Sequence changes in a minibinder against a DUF1871 domain-containing protein

The target was a DUF1871 domain-containing protein from Bacillales.

Target sequence: MNTAEMNTQLVLLLKKWDPFKVGPNHYDTEIADVIQATHSTEDSKHLAGAIQHIYEFSFEEFIPFIHCEVIAEKLLHIKNQASCSL

Starting minibinder sequence: MAFEVLEEFKREFESLAEKYNLSEKEKLIFRREIKTTAREILRRLMGGESEEEIAREIREELRQFLIDLLRDALEDKARQ

Modelled complex:
């Protein structure tokens, strides 16, 4: 899986997540920032913190850290699958 | 100037939210848009862009955003 295909899967996951229930198309800025963070870390707790910070800053609304951890683990799983591609 | 445009649209949204009984969903979408636009204004100012040009462009963008937000909200109400 090349980088473009991986980023497409990351975007789809994040759009489906919709943590504030405002619809999948209201997160473009946040999704771009999270994708960049996903490429910059291998640690799910660091990524979860970045996700929490990015979304809570924009929306001024809290997200439980455990929810961000679940998403971070899924994002890293997709990245790890791409890294193992033939 | 450019940040004053944001205050203008906050007041306009408050009026629209009351007039059309907008939900917490629309309020959250608007709040996020204002926050991200403020960050964009600051970045463009630090990049040396004219505040007058930023204000003009942001006003156009936010006006279109409010039109779209209201249209979507009213369509959602009509489906209920």
């Amino acid at each position: 899986m090349n980088t473009a295909e991986m980023n497409t899967q990351l975007v789809l996951l994040l759009k489906k997540w919709d943590p504030f229930k405002v619809g999948p198309n209201h997160y473009d800025t946040e999704i771009a920032d999270v994708i960049q963070a996903t490429h910059s870390t291998e640690d799910s707790k660091h990524l979860a913190g970045a996700i929490q910070h990015i979304y809570e800053f924009s929306f001024e609304e809290f997200i439980p850290f455990i929810h961000c951890e679940v998403i971070a683990e899924k994002l890293l799983h997709i990245k790890n699958q791409a890294s193992c591609s033939l | 100037m450019a940040f004053e445009v944001l205050e203008e649209f906050k007041r306009e949204f408050e009026s629209l939210a009351e007039k059309y009984n907008l939900s917490e969903k629309e309020k959250l979408i608007f709040r996020r848009e204002i926050k991200t636009t403020a960050r964009e204004i600051l970045r463009r100012l630090m990049g040396g862009e004219s505040e007058e040009e930023i204000a003009r462009e942001i006003r156009e963008e936010l006006r279109q955003f409010l039109i779209d937000l209201l249209r979507d909200a009213l369509e959602d109400k009509a489906r209920q």

All structures and binding effects below were predicted by computation, and none was measured.

1. The first variant combined R32Y and T36S in the binder's second helix. Arg32 had formed a salt bridge with target Glu30, hydrogen-bonded to Thr29 and rested against Ser58 and Phe59, while Thr36 only grazed Glu30 and Ser58. Next to the parent sequence, here the starting design, the variant was predicted to bind far worse. No reliable binding arrangement emerged. Tyrosine cannot supply the charge that paired with Glu30, a plausible cause, although T36S may have contributed.

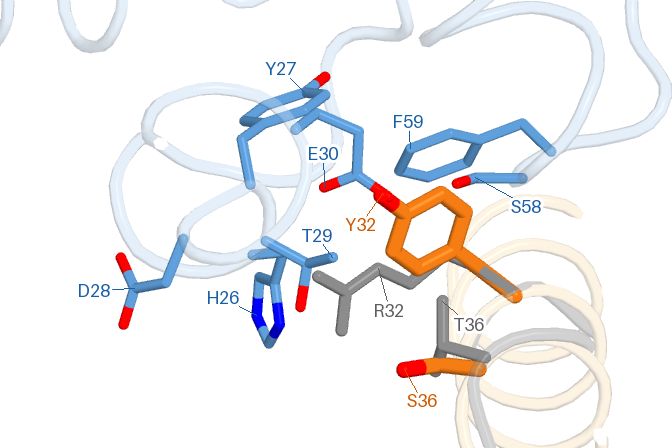
R32Y and T36S overlaid on the parent's pose near target Thr29, Glu30, Ser58 and Phe59, with old side chains in gray, new ones in orange and target residues in blue. These views use one predicted model apiece and draw its polar contacts as dashes; some don't hold up in repeat predictions, and the text doesn't count them.

2. L28K and R31D altered the same helix. Leu28 had lain against target Phe20, Val22 and Phe59, and Arg31 had made salt bridges with Glu60 and Glu61 and a hydrogen bond to the Phe59 backbone. Modelled with the target, this variant was seemingly a much weaker binder. Its placement was uncertain. Lysine probably brought charge into a hydrophobic patch, while aspartate would face glutamates that repel it.

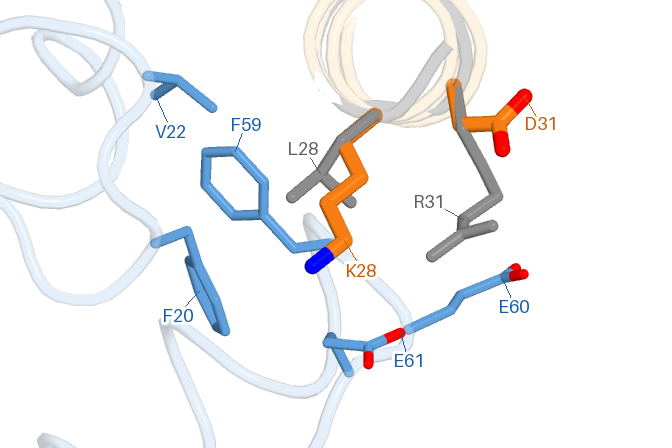
R31D and L28K overlaid on the parent's pose near target Phe20, Val22, Phe59, Glu60 and Glu61.

3. R32M, K35Q and R39S replaced binder residues that had formed salt bridges with target Glu30, Glu60 and Asp33, respectively. Lys35 had also touched Phe57 and Ser58. The variant was predicted to bind the target far worse. It could not be positioned with confidence, perhaps because so much positive charge was withdrawn at once from an acidic surface.

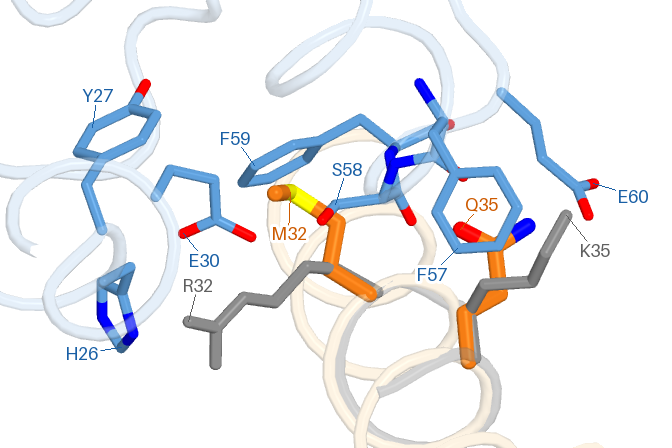
R32M and K35Q overlaid on the parent's pose near target Glu30, Phe57, Ser58 and Glu60.

4. R32H was paired with G47A. Binder Arg32 had reached target Thr29 and Glu30, whereas Gly47, later in the helix, had no lasting target contact. Carrying these changes, the modelled complex appeared much less stable than the parent's. Its geometry was unresolved. Histidine is shorter than arginine and mostly neutral, so it probably could not sustain the salt bridge, though an effect of Ala47 on the fold was not excluded.

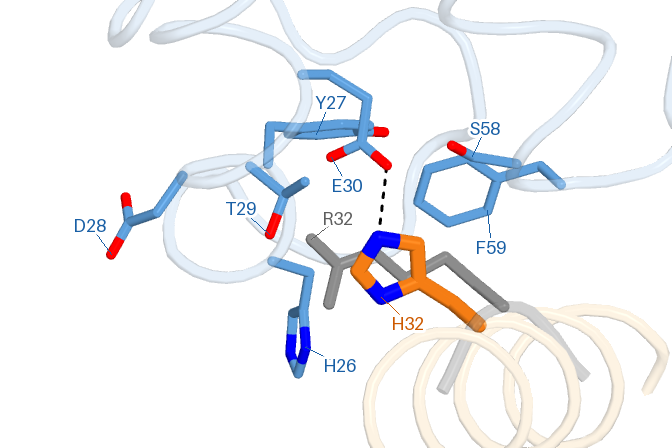
R32H near target His26, Thr29, Glu30, Ser58 and Phe59.

5. I29P and R39K changed binder Ile29, which had rested on target Val22 and His26, and Arg39, the partner of target Asp33. The predictions suggested that this variant bound far less strongly than the parent. No dependable pose was found. Lysine preserves the charge, so suspicion fell more on proline, which lacks a backbone amide hydrogen and tends to break helices.

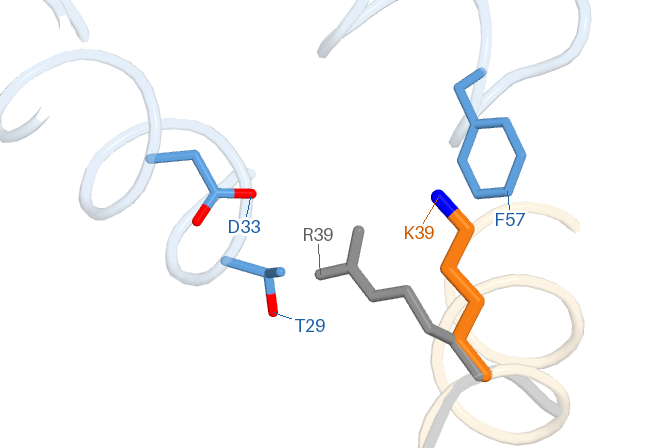
R39K overlaid on the parent's pose near target Thr29, Asp33 and Phe57.

6. I29L, R31Y and R32K came together. Binder Ile29 had covered target Val22 and His26, Arg31 had paired with Glu60 and Glu61, and Arg32 with Glu30. The computed affinity trailed that of the parent by a wide margin. The variant had no trustworthy docked arrangement. Two substitutions were conservative, but altered shapes at three nearby positions may have spoiled the fit.

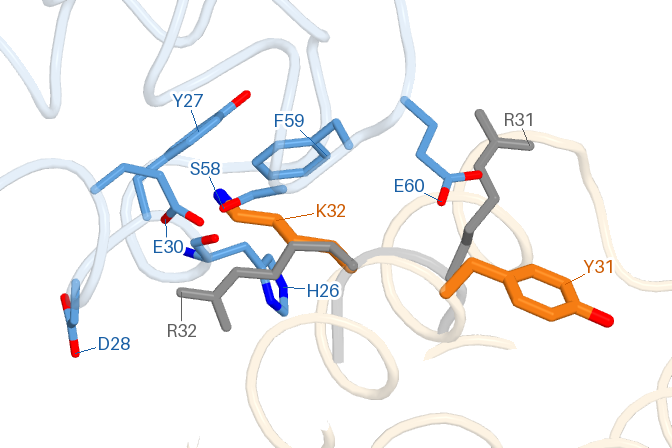
R32K and R31Y overlaid on the parent's pose near target Glu30, Ser58, Phe59 and Glu60.

7. K25S and R32K replaced binder Lys25, which had leaned on target Val22, and Arg32, which had bonded to Thr29 and Glu30. Compared with the parent, predicted binding was far worse. The pose was again uncertain. Lysine retained the charge at position 32, suggesting that arginine's reach and flat, hydrogen-bonding guanidinium group mattered too, although shortening Lys25 could also have been costly.

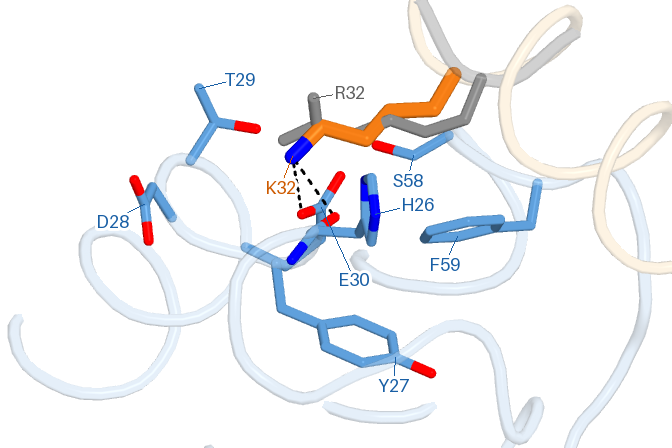
R32K near target His26, Thr29, Glu30, Ser58 and Phe59.

8. I29V, R31Q and R32E altered the binder's contact with target Val22 and His26 and the arginines facing Glu60, Glu61 and Glu30. In the modelled complex, the variant was seemingly a far weaker binder. It did not settle convincingly on the target. A glutamate facing target Glu30 would turn attraction into repulsion, and the other changes reduced hydrophobic bulk and positive charge.

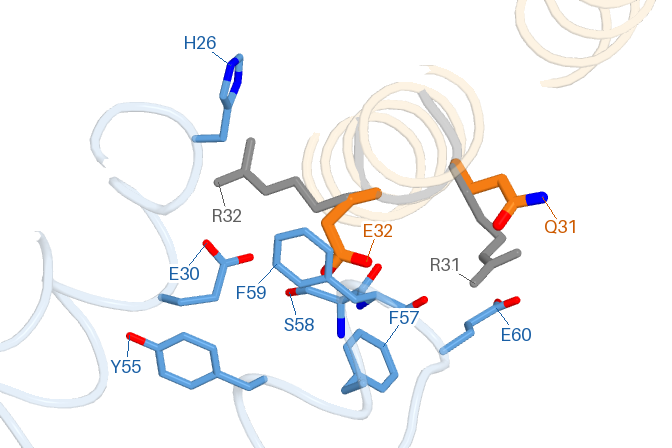
R32E and R31Q overlaid on the parent's pose near target Glu30, Ser58, Phe59 and Glu60.

9. L28I and I29L exchanged neighboring binder residues that together had contacted target Phe20, Val22, His26 and Phe59. This variant was expected to bind the target far worse. No credible pose resulted. Since the swap only moved side-chain branches, this patch may demand a particular shape as well as hydrophobicity.

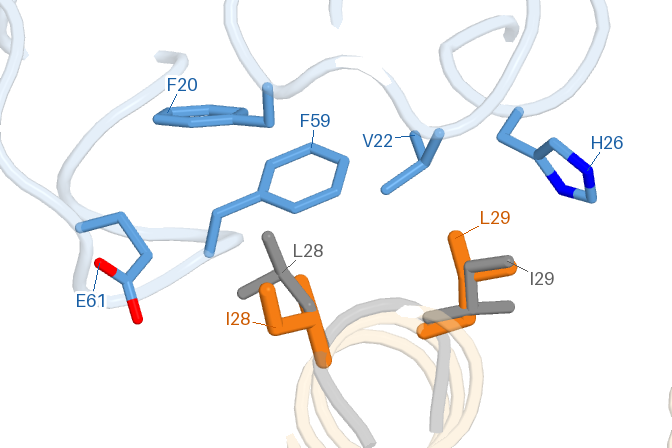
L28I and I29L near target Phe20, Val22, His26 and Phe59.

10. R32H and R39Q replaced the binder arginines that had paired with target Glu30 and Asp33. With these changes, the predicted complex appeared far less stable than the parent's. The binder's position was undetermined. Histidine and glutamine can form hydrogen bonds, but these probably could not substitute for salt bridges.

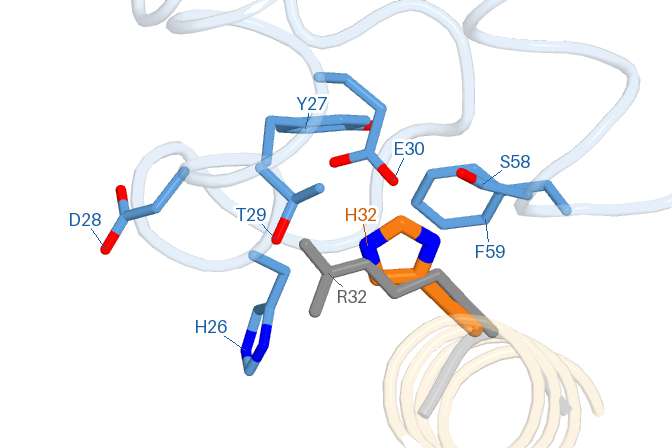
R32H overlaid on the parent's pose near target Thr29, Glu30, Ser58 and Phe59.

11. E24R and R31T both lay in the second helix. Binder Glu24 had made no persistent contact, while Arg31 had engaged target Glu60, Glu61 and the Phe59 backbone. It seemed from the predictions that this variant bound far more strongly than the parent. Arg24 now formed a salt bridge with target Glu61, Thr31 sat against Phe59 and Glu60, and Arg32 added close contact with Glu30. Arg24 apparently took over part of Arg31's role while removing a negative charge near an acidic loop, and the compact threonine may have allowed a closer fit. Neither change was tested alone, and both were carried into the new parent sequence.

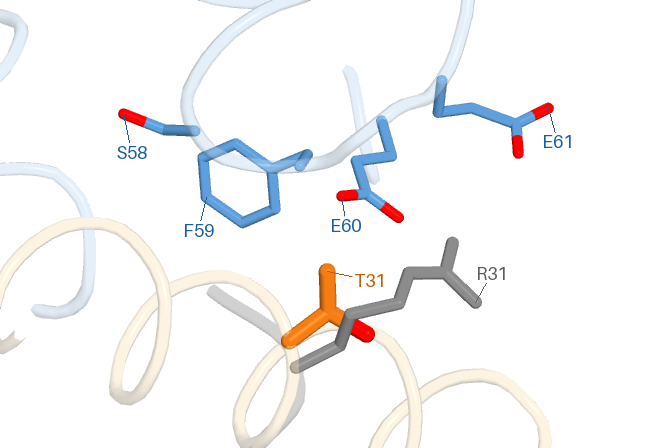
R31T near target Ser58, Phe59, Glu60 and Glu61.

12. R24I and L28P were made on this new parent, in which binder Arg24 paired with target Glu61 and Leu28 contacted Val22 and Phe59. The predicted affinity fell far below the parent's. No reliable complex was obtained. Isoleucine cannot form the salt bridge, and proline probably distorted the helix while removing hydrophobic surface.

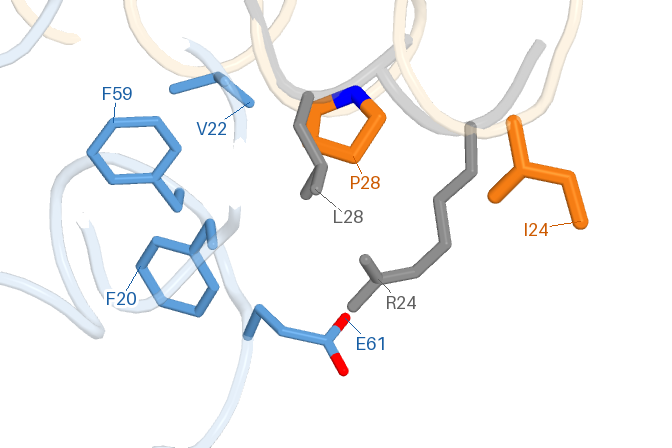
L28P and R24I overlaid on the parent's pose near target Phe20, Val22, Phe59 and Glu61.

13. L28I was combined with R32Y. Binder Leu28 had touched target Val22 and Phe59. Arg32 had kept its links to Thr29, Glu30 and Phe59, and in this parent also hydrogen-bonded to the His26 backbone and, through its own backbone, to that of Ser58. Next to the parent, the variant was computed to bind far worse. Its pose could not be established. Each change had appeared in an earlier unfavorable variant, consistent with a need for leucine's shape, arginine's bonding network, or both.

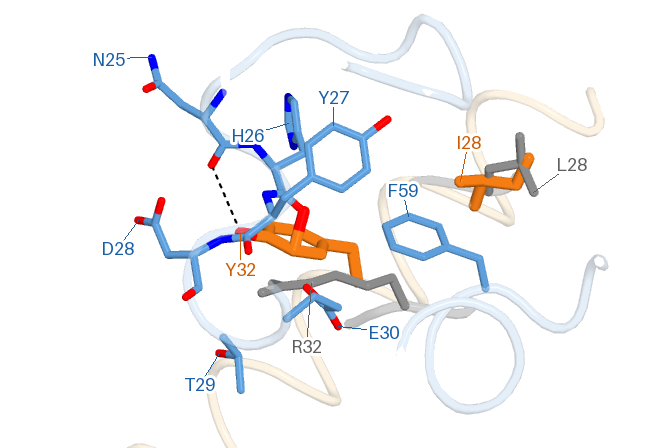
R32Y and L28I near target His26, Thr29, Glu30 and Phe59.

14. K35N, E40D and S50G were introduced together. Binder Lys35 had lain along target Phe57 and Ser58 and formed a salt bridge with Glu60, while Glu40 in the same helix and Ser50 in a loop had no regular target contact. Modelled in complex, the variant was seemingly a stronger binder. Asn35 touched Ser58 and hydrogen-bonded to Glu60 and to the backbones of Phe57 and Ser58, whereas Asp40 and Gly50 stayed out of the interface. The short amide plausibly matched that backbone well enough to outweigh the lost salt bridge, although its effect was not isolated. All three changes passed into the parent sequence.

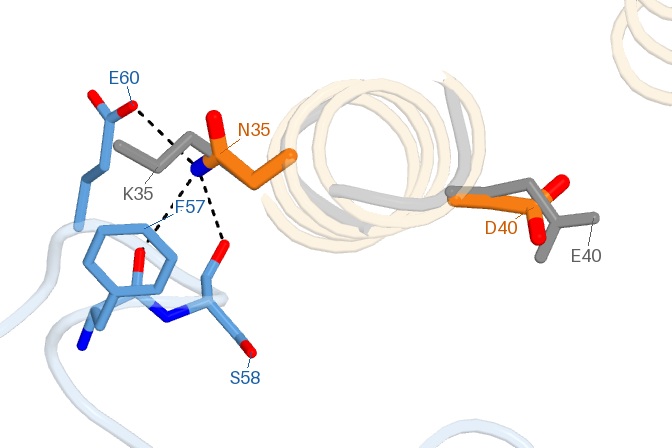
K35N and E40D, with target Phe57, Ser58 and Glu60.

15. E14Q altered a first-helix binder residue with no sustained target contact, and T36V altered one that now rested against target Thr29. The variant was predicted to bind the target better. Val36 kept that contact, Gln14 made none, and Leu28 lost a contact with target Glu61. The contacts did not explain the gain, though replacing a hydroxyl with a methyl may have suited a partly covered site, and E14Q removed a negative charge. Both changes were carried forward.

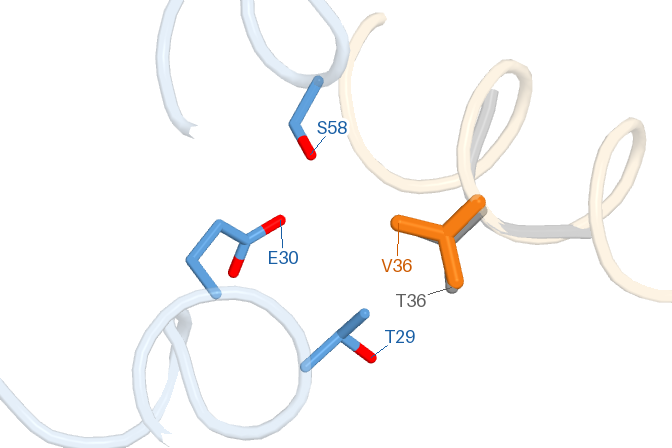
T36V near target Thr29, Glu30 and Ser58.

16. I29H and T31N replaced binder residues lying against target Val22 and His26, and against Phe59 and Glu60, respectively. Carrying them, the computed complex appeared much less stable than the parent's. No convincing pose remained. Both changes traded compact, branched side chains for more polar ones, which probably fitted poorly against Val22 and Phe59.

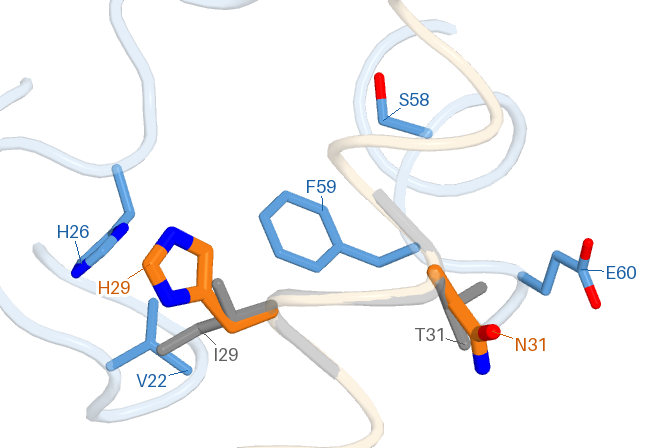
T31N and I29H overlaid on the parent's pose near target Val22, His26, Phe59 and Glu60.

17. E26W and G47A in the second helix were combined with E61K in the third. None of these binder residues, including the binder's own Glu61, had consistently touched the target. The modelling suggested that the variant bound far less strongly than the parent. Its placement was unreliable, and lost contacts could not account for this. The bulky tryptophan, the added methyl or the reversed charge may have disturbed the binder's own structure.

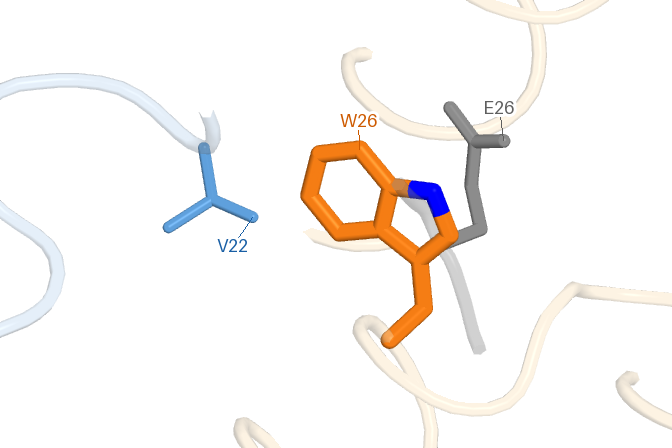
E26W, with target Val22.

18. F30I and A38G changed second-helix binder residues that had no stable contact with the target. The predicted affinity trailed that of the parent. Neither new residue reached the target, and Asn35 gained a contact with target Phe57, so the interface did not explain the decline. Losing an aromatic ring and introducing a flexible glycine may have weakened support for the binding helix.

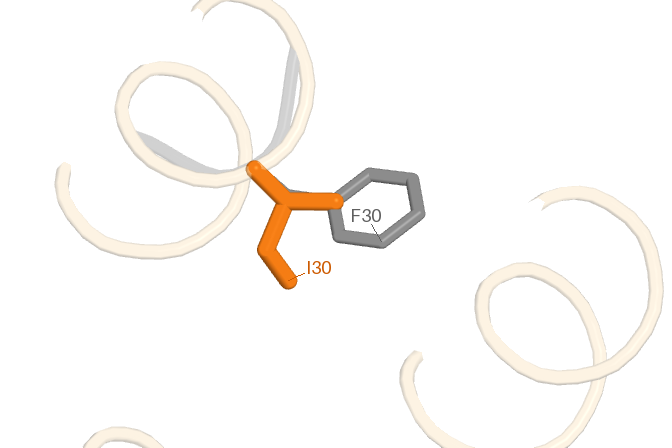
F30I, with no target residue close enough to be drawn.

The best design overall was variant 15, carrying E14Q, E24R, R31T, K35N, T36V, E40D and S50G. It had a confidently modelled interface and was predicted to bind far better than the starting design.

Final sequence: MAFEVLEEFKREFQSLAEKYNLSRKEKLIFTREINVTARDILRRLMGGEGEEEIAREIREELRQFLIDLLRDALEDKARQ

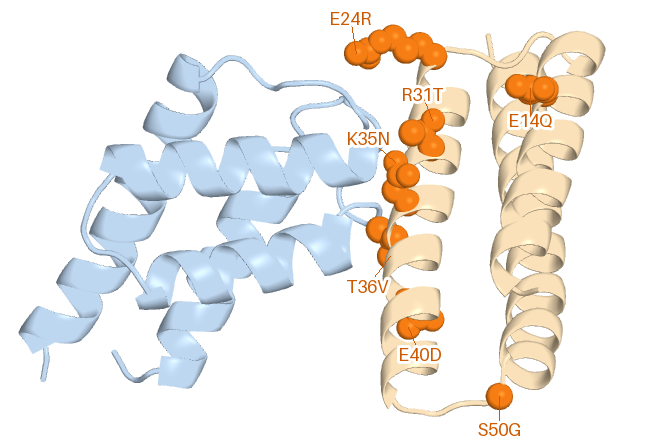
The whole final complex, with the target in pale blue, the binder in pale orange and side chains that differ from the start as orange spheres.

The predictions favored one binder helix presenting arginines to the target's acidic residues: Arg24 to Glu61, Arg32 to Glu30 and Arg39 to Asp33. Arg32 also linked target His26, Thr29, Ser58 and Phe59, and every variant replacing it fared far worse, even with lysine. Between the charges, the models favored Leu28 and Ile29 against target Val22, Phe59 and His26, with Lys25 beside Val22. Compact side chains completed the interface: Thr31 against target Phe59 and Glu60, Val36 against Thr29, and Asn35 hydrogen-bonding to Glu60 and the Phe57 and Ser58 backbones.

Because every variant combined changes, these preferences remained inferences. The predictions argued against acidic residues facing the target's glutamates, polar or differently branched residues at binder positions 28 and 29, and proline or added glycine in the binding helix. They also favored caution with helical residues outside the interface, where changes could lower predicted binding without replacing any contact residue.